# Editing a nanobody against S-adenosylmethionine decarboxylase

The target was bacterial S-adenosylmethionine decarboxylase proenzyme: MGSTETYGDHFLVDLHGCDASVIGSVEPTQEALLAAAKRCGSTIIKYFFHQFSPTGVSGVILIAESHFSVHTWPENNFVAVDIYTSGEVMKPDIAIAFLQDAFNAQRVEVFRVTRGQIEAGAVQDDE

The starting nanobody, numbered sequentially along its chain: QVQLVESGGGLVQAGGSLRLSCAASGYTLSDYAMGWFRQAPGKEREGVAAMSFDGALTLYADSVKGRFTISRDKGKNTVYLQMDSLKPEDTATYYCAAGRRFTLGLLYEHWGQGTQVTVSS

A model of the two together, with the target as the first chain:
Amino acid sequence: MGSTETYGDHFLVDLHGCDASVIGSVEPTQEALLAAAKRCGSTIIKYFFHQFSPTGVSGVILIAESHFSVHTWPENNFVAVDIYTSGEVMKPDIAIAFLQDAFNAQRVEVFRVTRGQIEAGAVQDDE
Amino acid sequence: QVQLVESGGGLVQAGGSLRLSCAASGYTLSDYAMGWFRQAPGKEREGVAAMSFDGALTLYADSVKGRFTISRDKGKNTVYLQMDSLKPEDTATYYCAAGRRFTLGLLYEHWGQGTQVTVSS
């Protein structure tokens, strides 16, 4: 993005072909998310994970840089993860690679969305 | 302006190897996911390989797994596709792409002009 500053990026992560037994249970899912957050350099403040019946997990991790979130669909072998980072210290690809391994995901796709652009040094039309 | 320039294509015999390069300018390589695509005459363009923003993740089409390897050189702002064990079916124009999506799908923002790879039997 050249000369623009932002309030950070969201990494919208789709994990396909995941192990339903892992992503259906809160304990392994929470463990994986917390480990991923630590590995990518984030500072964890608080977290909460919920076990759905009969299966499935939702969770959030509040980090100093912003947050992680997770929702699982074990019945479709699918996990959605949202990583919002506002700093350069975090390395989201590391967290994503770790989660792919932890969930035994066959395929991962990521969409990076910039949040709030601060238009410093915008190019003038008369040049 | 983001610019992508492919090179390294050519004619090669089946079983041979080629290495494609994609030189990038106008952006920092880690800002984008990078992809290699190919299009044979009369066919739709298809994803071949992709690399995530910091390079920790890769994707490959099933038809090239184990034969093709995507890699990068941050110092030269260049992405590579190493193509080994080439088959006549790999004959196509190969394109480099950069975008905000790490995917084998076609929704990439920036594309190169392509380089031809021809694999003779």

All structures here were computed, so every effect on binding is a prediction and not a measurement.

## The loops facing target Asp93 and the Val110 strand

Round 1 combined Gly55Gln in the binder's CDR2 loop with Phe102Asn in CDR3, and predicted binding was greatly reduced. Gly55 had made a backbone hydrogen bond to target Asp93. Phe102 had rested against target Val108 and Val110 while pairing its backbone with Val110. A small polar amide is probably a poor substitute for that ring, but the variant could not be placed reliably, and neither edit was tested alone.

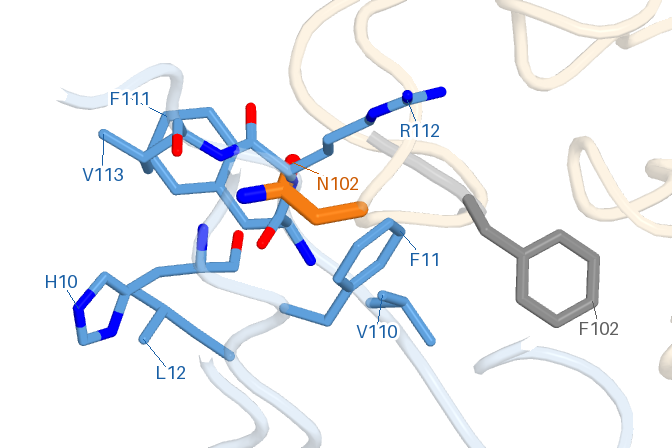
Phe102Asn overlaid on the earlier pose near target Phe11 and Val110, with the old side chain gray, the new one orange and target residues blue. Here and below, any dashes link polar atoms that lie close in one sampled model; a bond that most other predictions lack is treated as absent in the text.

In round 2, Arg100Gln left predicted binding essentially unchanged. Glutamine removed a positive charge from beside target Arg112 and hydrogen-bonded to it, keeping the backbone pairing and the contact with target Phe111. It also gave up packing against Arg112 and a hydrogen bond to target Thr114, so gains and losses may have canceled. The starting design remained the incumbent.

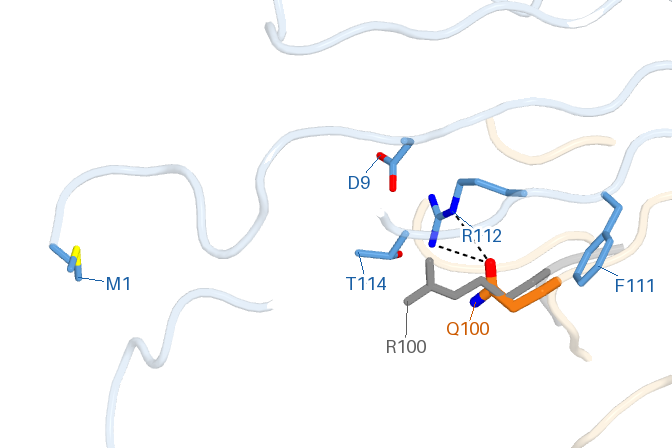
Arg100Gln beside target Phe111, Arg112 and Thr114.

Round 3 paired Ser52Arg with Phe102Asn and underperformed badly in silico. Ser52 had hydrogen-bonded to target Asp93. Although arginine complements that charge, it may be too long for the space, and the Phe102 ring was again missing. No dependable pose emerged to separate these explanations.

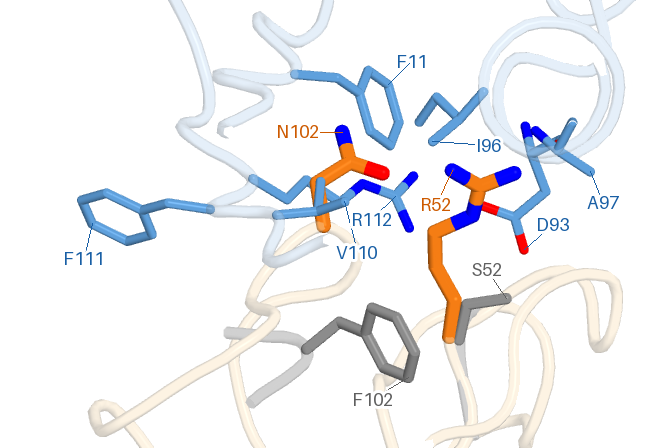
Ser52Arg and Phe102Asn overlaid on the earlier pose near target Asp93, Ile96 and Val110.

With Asp31Gly in CDR1 and Ser52Arg, the round 4 design was far less likely to bind, by the model. Asp31 had made a backbone hydrogen bond to target Arg112. Glycine could have loosened that loop, or arginine could have crowded target Asp93, but the modeled placement was too uncertain to tell.

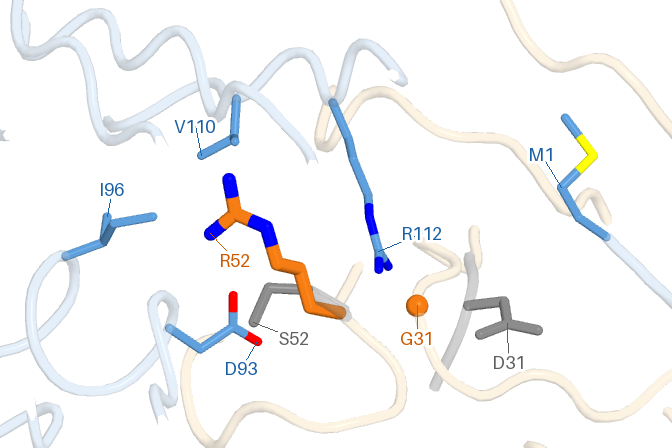
Asp31Gly and Ser52Arg overlaid on the earlier pose near target Asp93 and Arg112.

Round 5 tried Asp31Tyr and Ser52Ala, and predicted affinity stayed about level. Tyr31 kept the backbone bond to target Arg112, lay against that residue and added a hydrogen bond to target Thr114. Meanwhile, Ala52 lost serine's bond to target Asp93, and binder Phe102 slipped off target Val108. Neither original side chain seemed indispensable, but the edits were not kept.

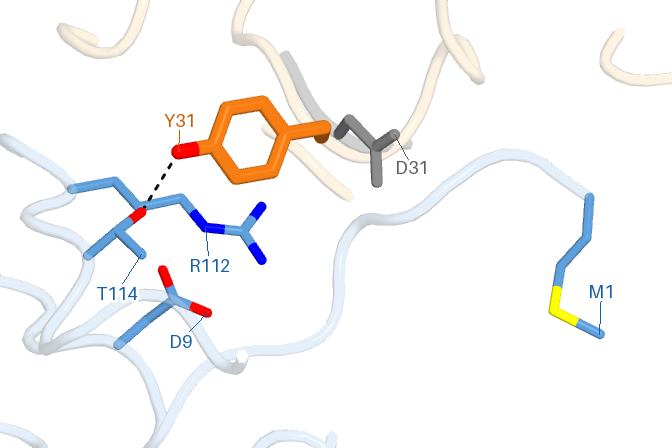
Asp31Tyr beside target Arg112 and Thr114.

Asp31Ile and Leu104Lys, in round 6, were computed to be strongly unfavorable. Leu104 had only grazed target Glu109, so a lysine there might have found an opposite charge, while branched isoleucine might have disturbed position 31's backbone bond to target Arg112. With no trustworthy pose, the contacts did not explain the drop.

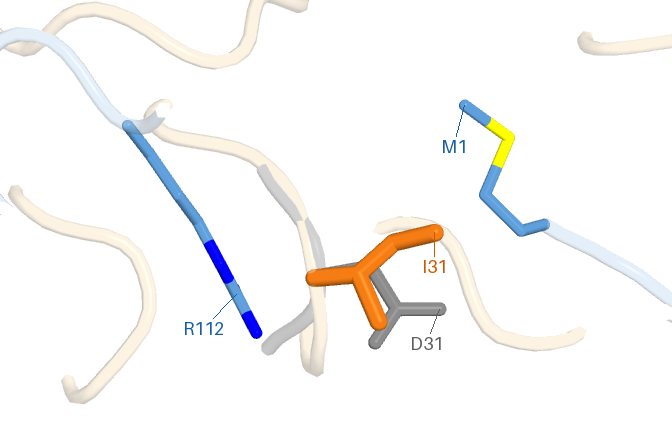
Asp31Ile overlaid on the earlier pose near target Met1 and Arg112.

Round 7 introduced Arg100Thr and Phe102Leu, and predicted affinity was much lower. Both original residues had paired their backbones with the same target strand, at Arg112 and Val110 respectively. Shrinking both side chains may have undermined that pairing, even though leucine is still hydrophobic. The model found no convincing arrangement, and the starting design stood.

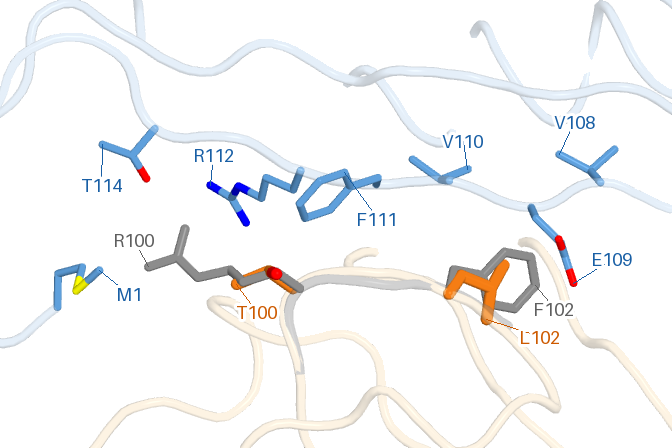
Arg100Thr and Phe102Leu overlaid on the earlier pose along target Val108 to Arg112.

## The target helix and the patch around Phe11

Round 8 made a single edit, Ala56Leu, and predicted binding was improved. Alanine had touched only Asp93 on the target helix, whereas leucine also reached Ile94. Covering that hydrophobic neighbor apparently outweighed the loss of binder Gly55's backbone bond to Asp93. This design became the incumbent.

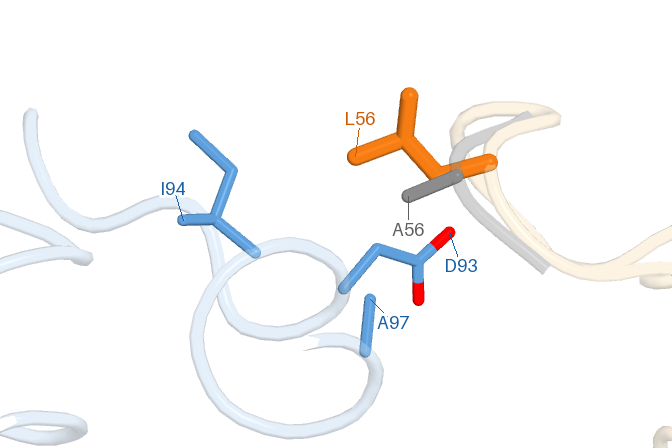
Ala56Leu beside target Asp93, Ile94 and Ala97.

Round 9 added Asp31Ser and Phe53Trp, which underperformed the new incumbent in silico. Trp53 met the same target residues as phenylalanine had: Phe11, Val110 and Arg112. Ser31 lost the backbone bond to Arg112 and scarcely reached it. That loss is a plausible cause, though the larger ring could also have contributed.

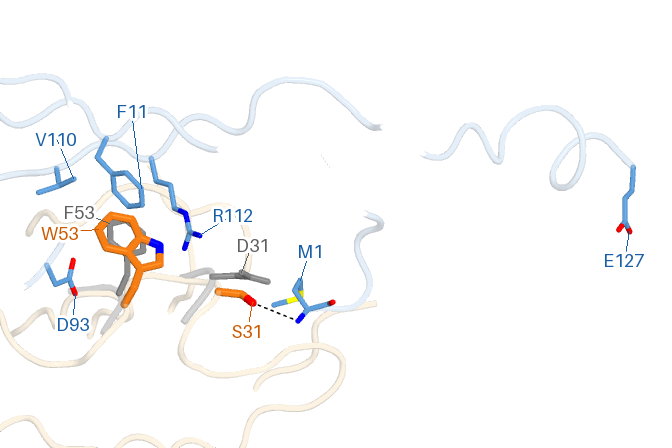
Asp31Ser and Phe53Trp near target Phe11, Val110 and Arg112.

In round 10, Asp31Asn with Phe102His sharply reduced predicted binding. No reliable pose remained to show whether position 31 still bonded to target Arg112. Histidine keeps a ring at position 102, but a smaller, more polar one that probably suits target Val108 and Val110 less well.

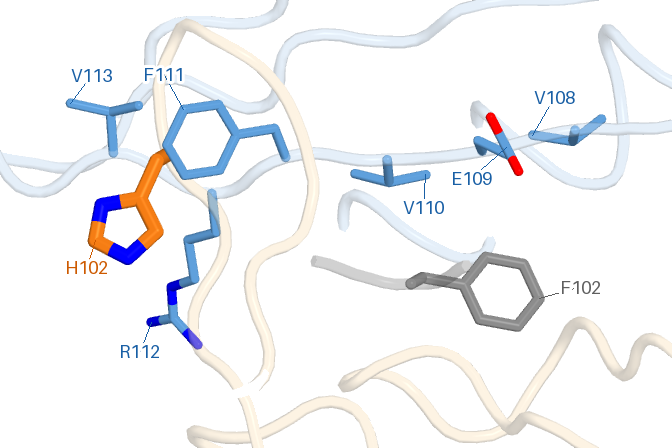
Phe102His overlaid on the earlier pose near target Val108 and Val110.

Phe53Arg and Thr103Asn made the round 11 design much less likely to bind, by the model. Arginine put a positive charge where a ring had lain against target Phe11, Val110 and the similarly charged Arg112. Asparagine replaced a threonine that had both touched and hydrogen-bonded to target Glu109. Either could have hurt, and the complex was too uncertain to say which.

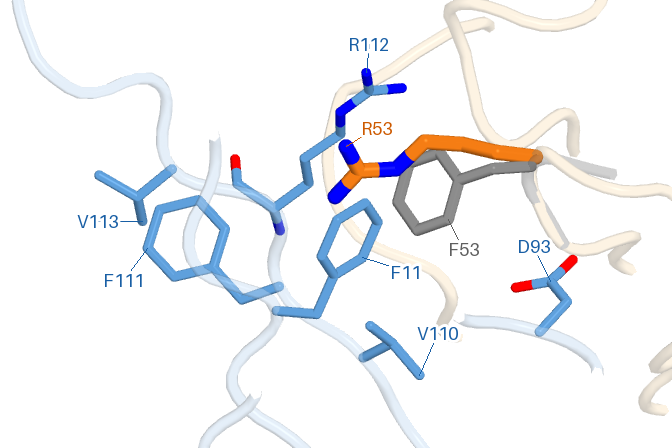
Phe53Arg overlaid on the earlier pose near target Phe11, Val110 and Arg112.

## CDR2 on the helix, CDR3 around target Phe111

Round 12 brought Leu57Met and Arg101Ser, and predicted affinity was higher. Flexible methionine kept leucine's contacts with target Ile96 and Ala97 and extended to Asp93 and Val108. Ser101 stayed against target Phe111 and added a hydrogen bond to the backbone of Arg112.

Neighbors shifted too. Binder Phe53 reached target Asp93, binder Leu56 reached Ala97, and binder Arg100 formed a salt bridge with Asp9 while leaving Phe111. Binder Ser30 and Arg100 both lost backbone bonds to target Arg112. The two edits joined the incumbent, with their separate contributions unknown.

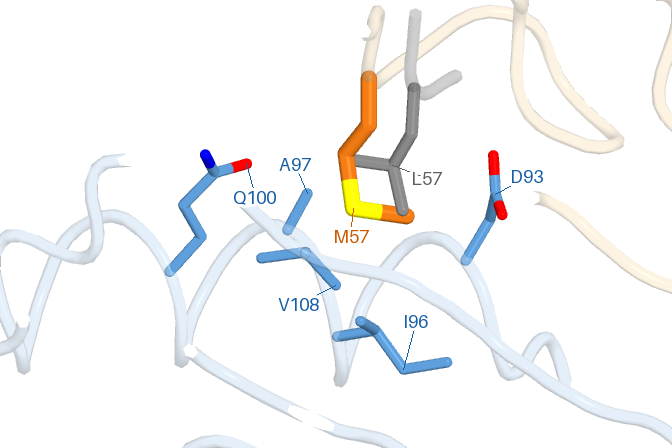
Leu57Met among target Asp93, Ile96, Ala97 and Val108.

The round 13 pair, Asp54Gly and Gly105Arg, was computed to be favorable. Gly54 kept a backbone bond to target Asp93 while removing a negative charge from beside it. Arg105 formed a salt bridge with target Glu109, which glycine had hardly reached, and leaned on Phe111. Binder Leu107 also settled against Phe111, while binder Phe53 left Asp93. Better charge matching at both sites is a reasonable reading, and both edits were carried forward.

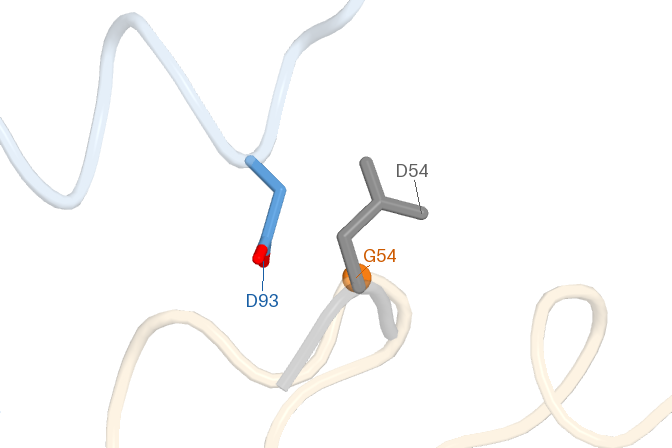
Asp54Gly beside target Asp93.

Round 14 tested Leu56Gln and Leu107Ser, and predicted affinity was lower. Gln56 held on to target Asp93 but lost Ile94 and Ala97, while Ser107 left target Phe111 and found no lasting partner. Both polar replacements gave up hydrophobic contact, which probably explains the decline.

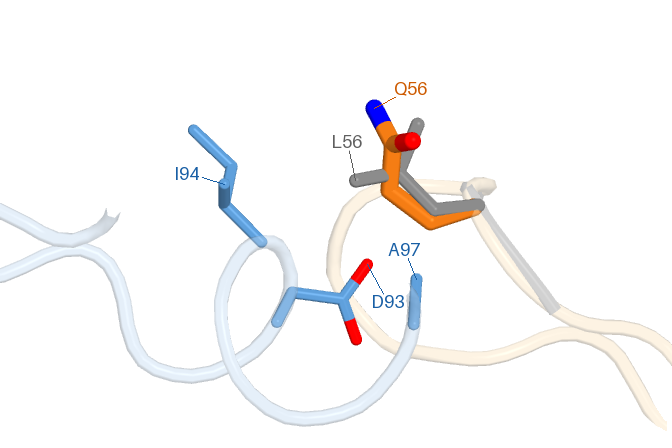
Leu56Gln beside target Asp93, Ile94 and Ala97.

## The aromatic rings around target Val110

Phe53His and Phe102Tyr, in round 15, underperformed by a wide margin in silico. The two phenylalanines had shared target Val110, with Phe53 also covering target Phe11 and Phe102 covering Val108. Both replacements bring polar atoms to this greasy patch, which may be costly, although there was no credible pose to inspect.

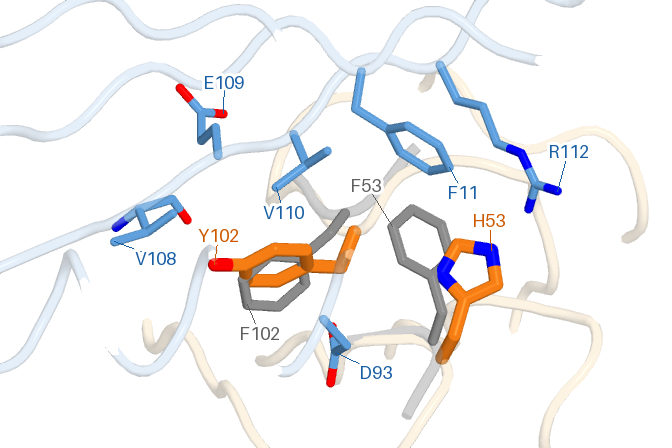
Phe53His and Phe102Tyr overlaid on the earlier pose near target Phe11, Val108 and Val110.

Round 16 combined Phe53Trp with Met57Leu, and predicted binding was about the same. Trp53 retained target Phe11 and Val110. Leu57 retained target Ile96 and Ala97 but lost Val108, and the salt bridge from binder Arg105 to target Glu109 disappeared. Both positions seemed to tolerate another large hydrophobic residue, and the bridge may not be essential. The incumbent stayed.

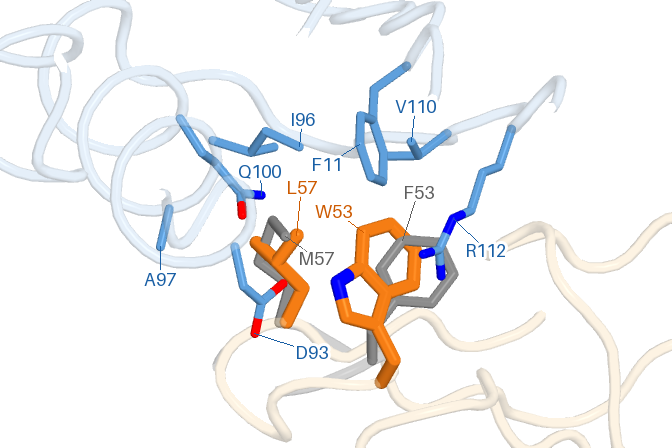
Phe53Trp and Met57Leu near target Phe11, Ile96, Ala97 and Val110.

## What this target wants from a binder

The best design came from round 13 and far outperformed the start in silico. It carried Asp54Gly, Ala56Leu, Leu57Met, Arg101Ser and Gly105Arg.

Its sequence: QVQLVESGGGLVQAGGSLRLSCAASGYTLSDYAMGWFRQAPGKEREGVAAMSFGGLMTLYADSVKGRFTISRDKGKNTVYLQMDSLKPEDTATYYCAAGRSFTLRLLYEHWGQGTQVTVSS

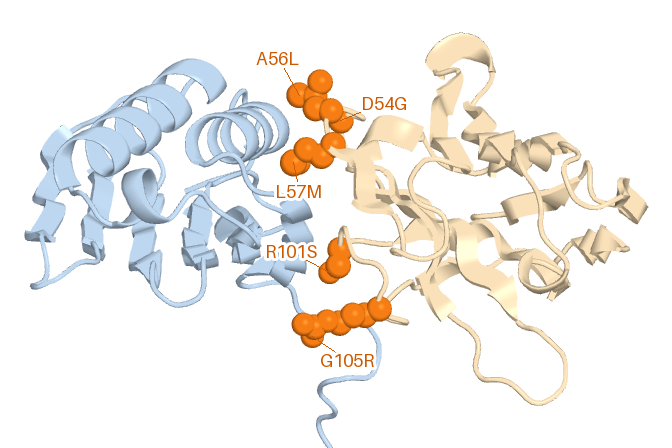
The final complex, with the target pale blue, the binder pale orange and side chains that differ from the start as orange spheres.

The predictions favor hydrophobic rings at binder positions 53 and 102, over target Phe11, Val108 and Val110. Every design that replaced Phe102 fared far worse, though each carried a second edit. On the target helix, they favor leucine at binder position 56, the only gain traced to a single edit, and methionine or leucine at 57.

Around that core, the model prefers glycine at binder position 54, beside target Asp93, together with arginine at 105, facing target Glu109. Along the strand, the favored arrangement has binder Ser101 and Phe102 bonding to the target backbone, Thr103 bonding to Glu109, and Leu107 covering Phe111. The predictions argue against arginine at binder position 52 and against polar replacements at the hydrophobic positions 53, 56, 102 and 107.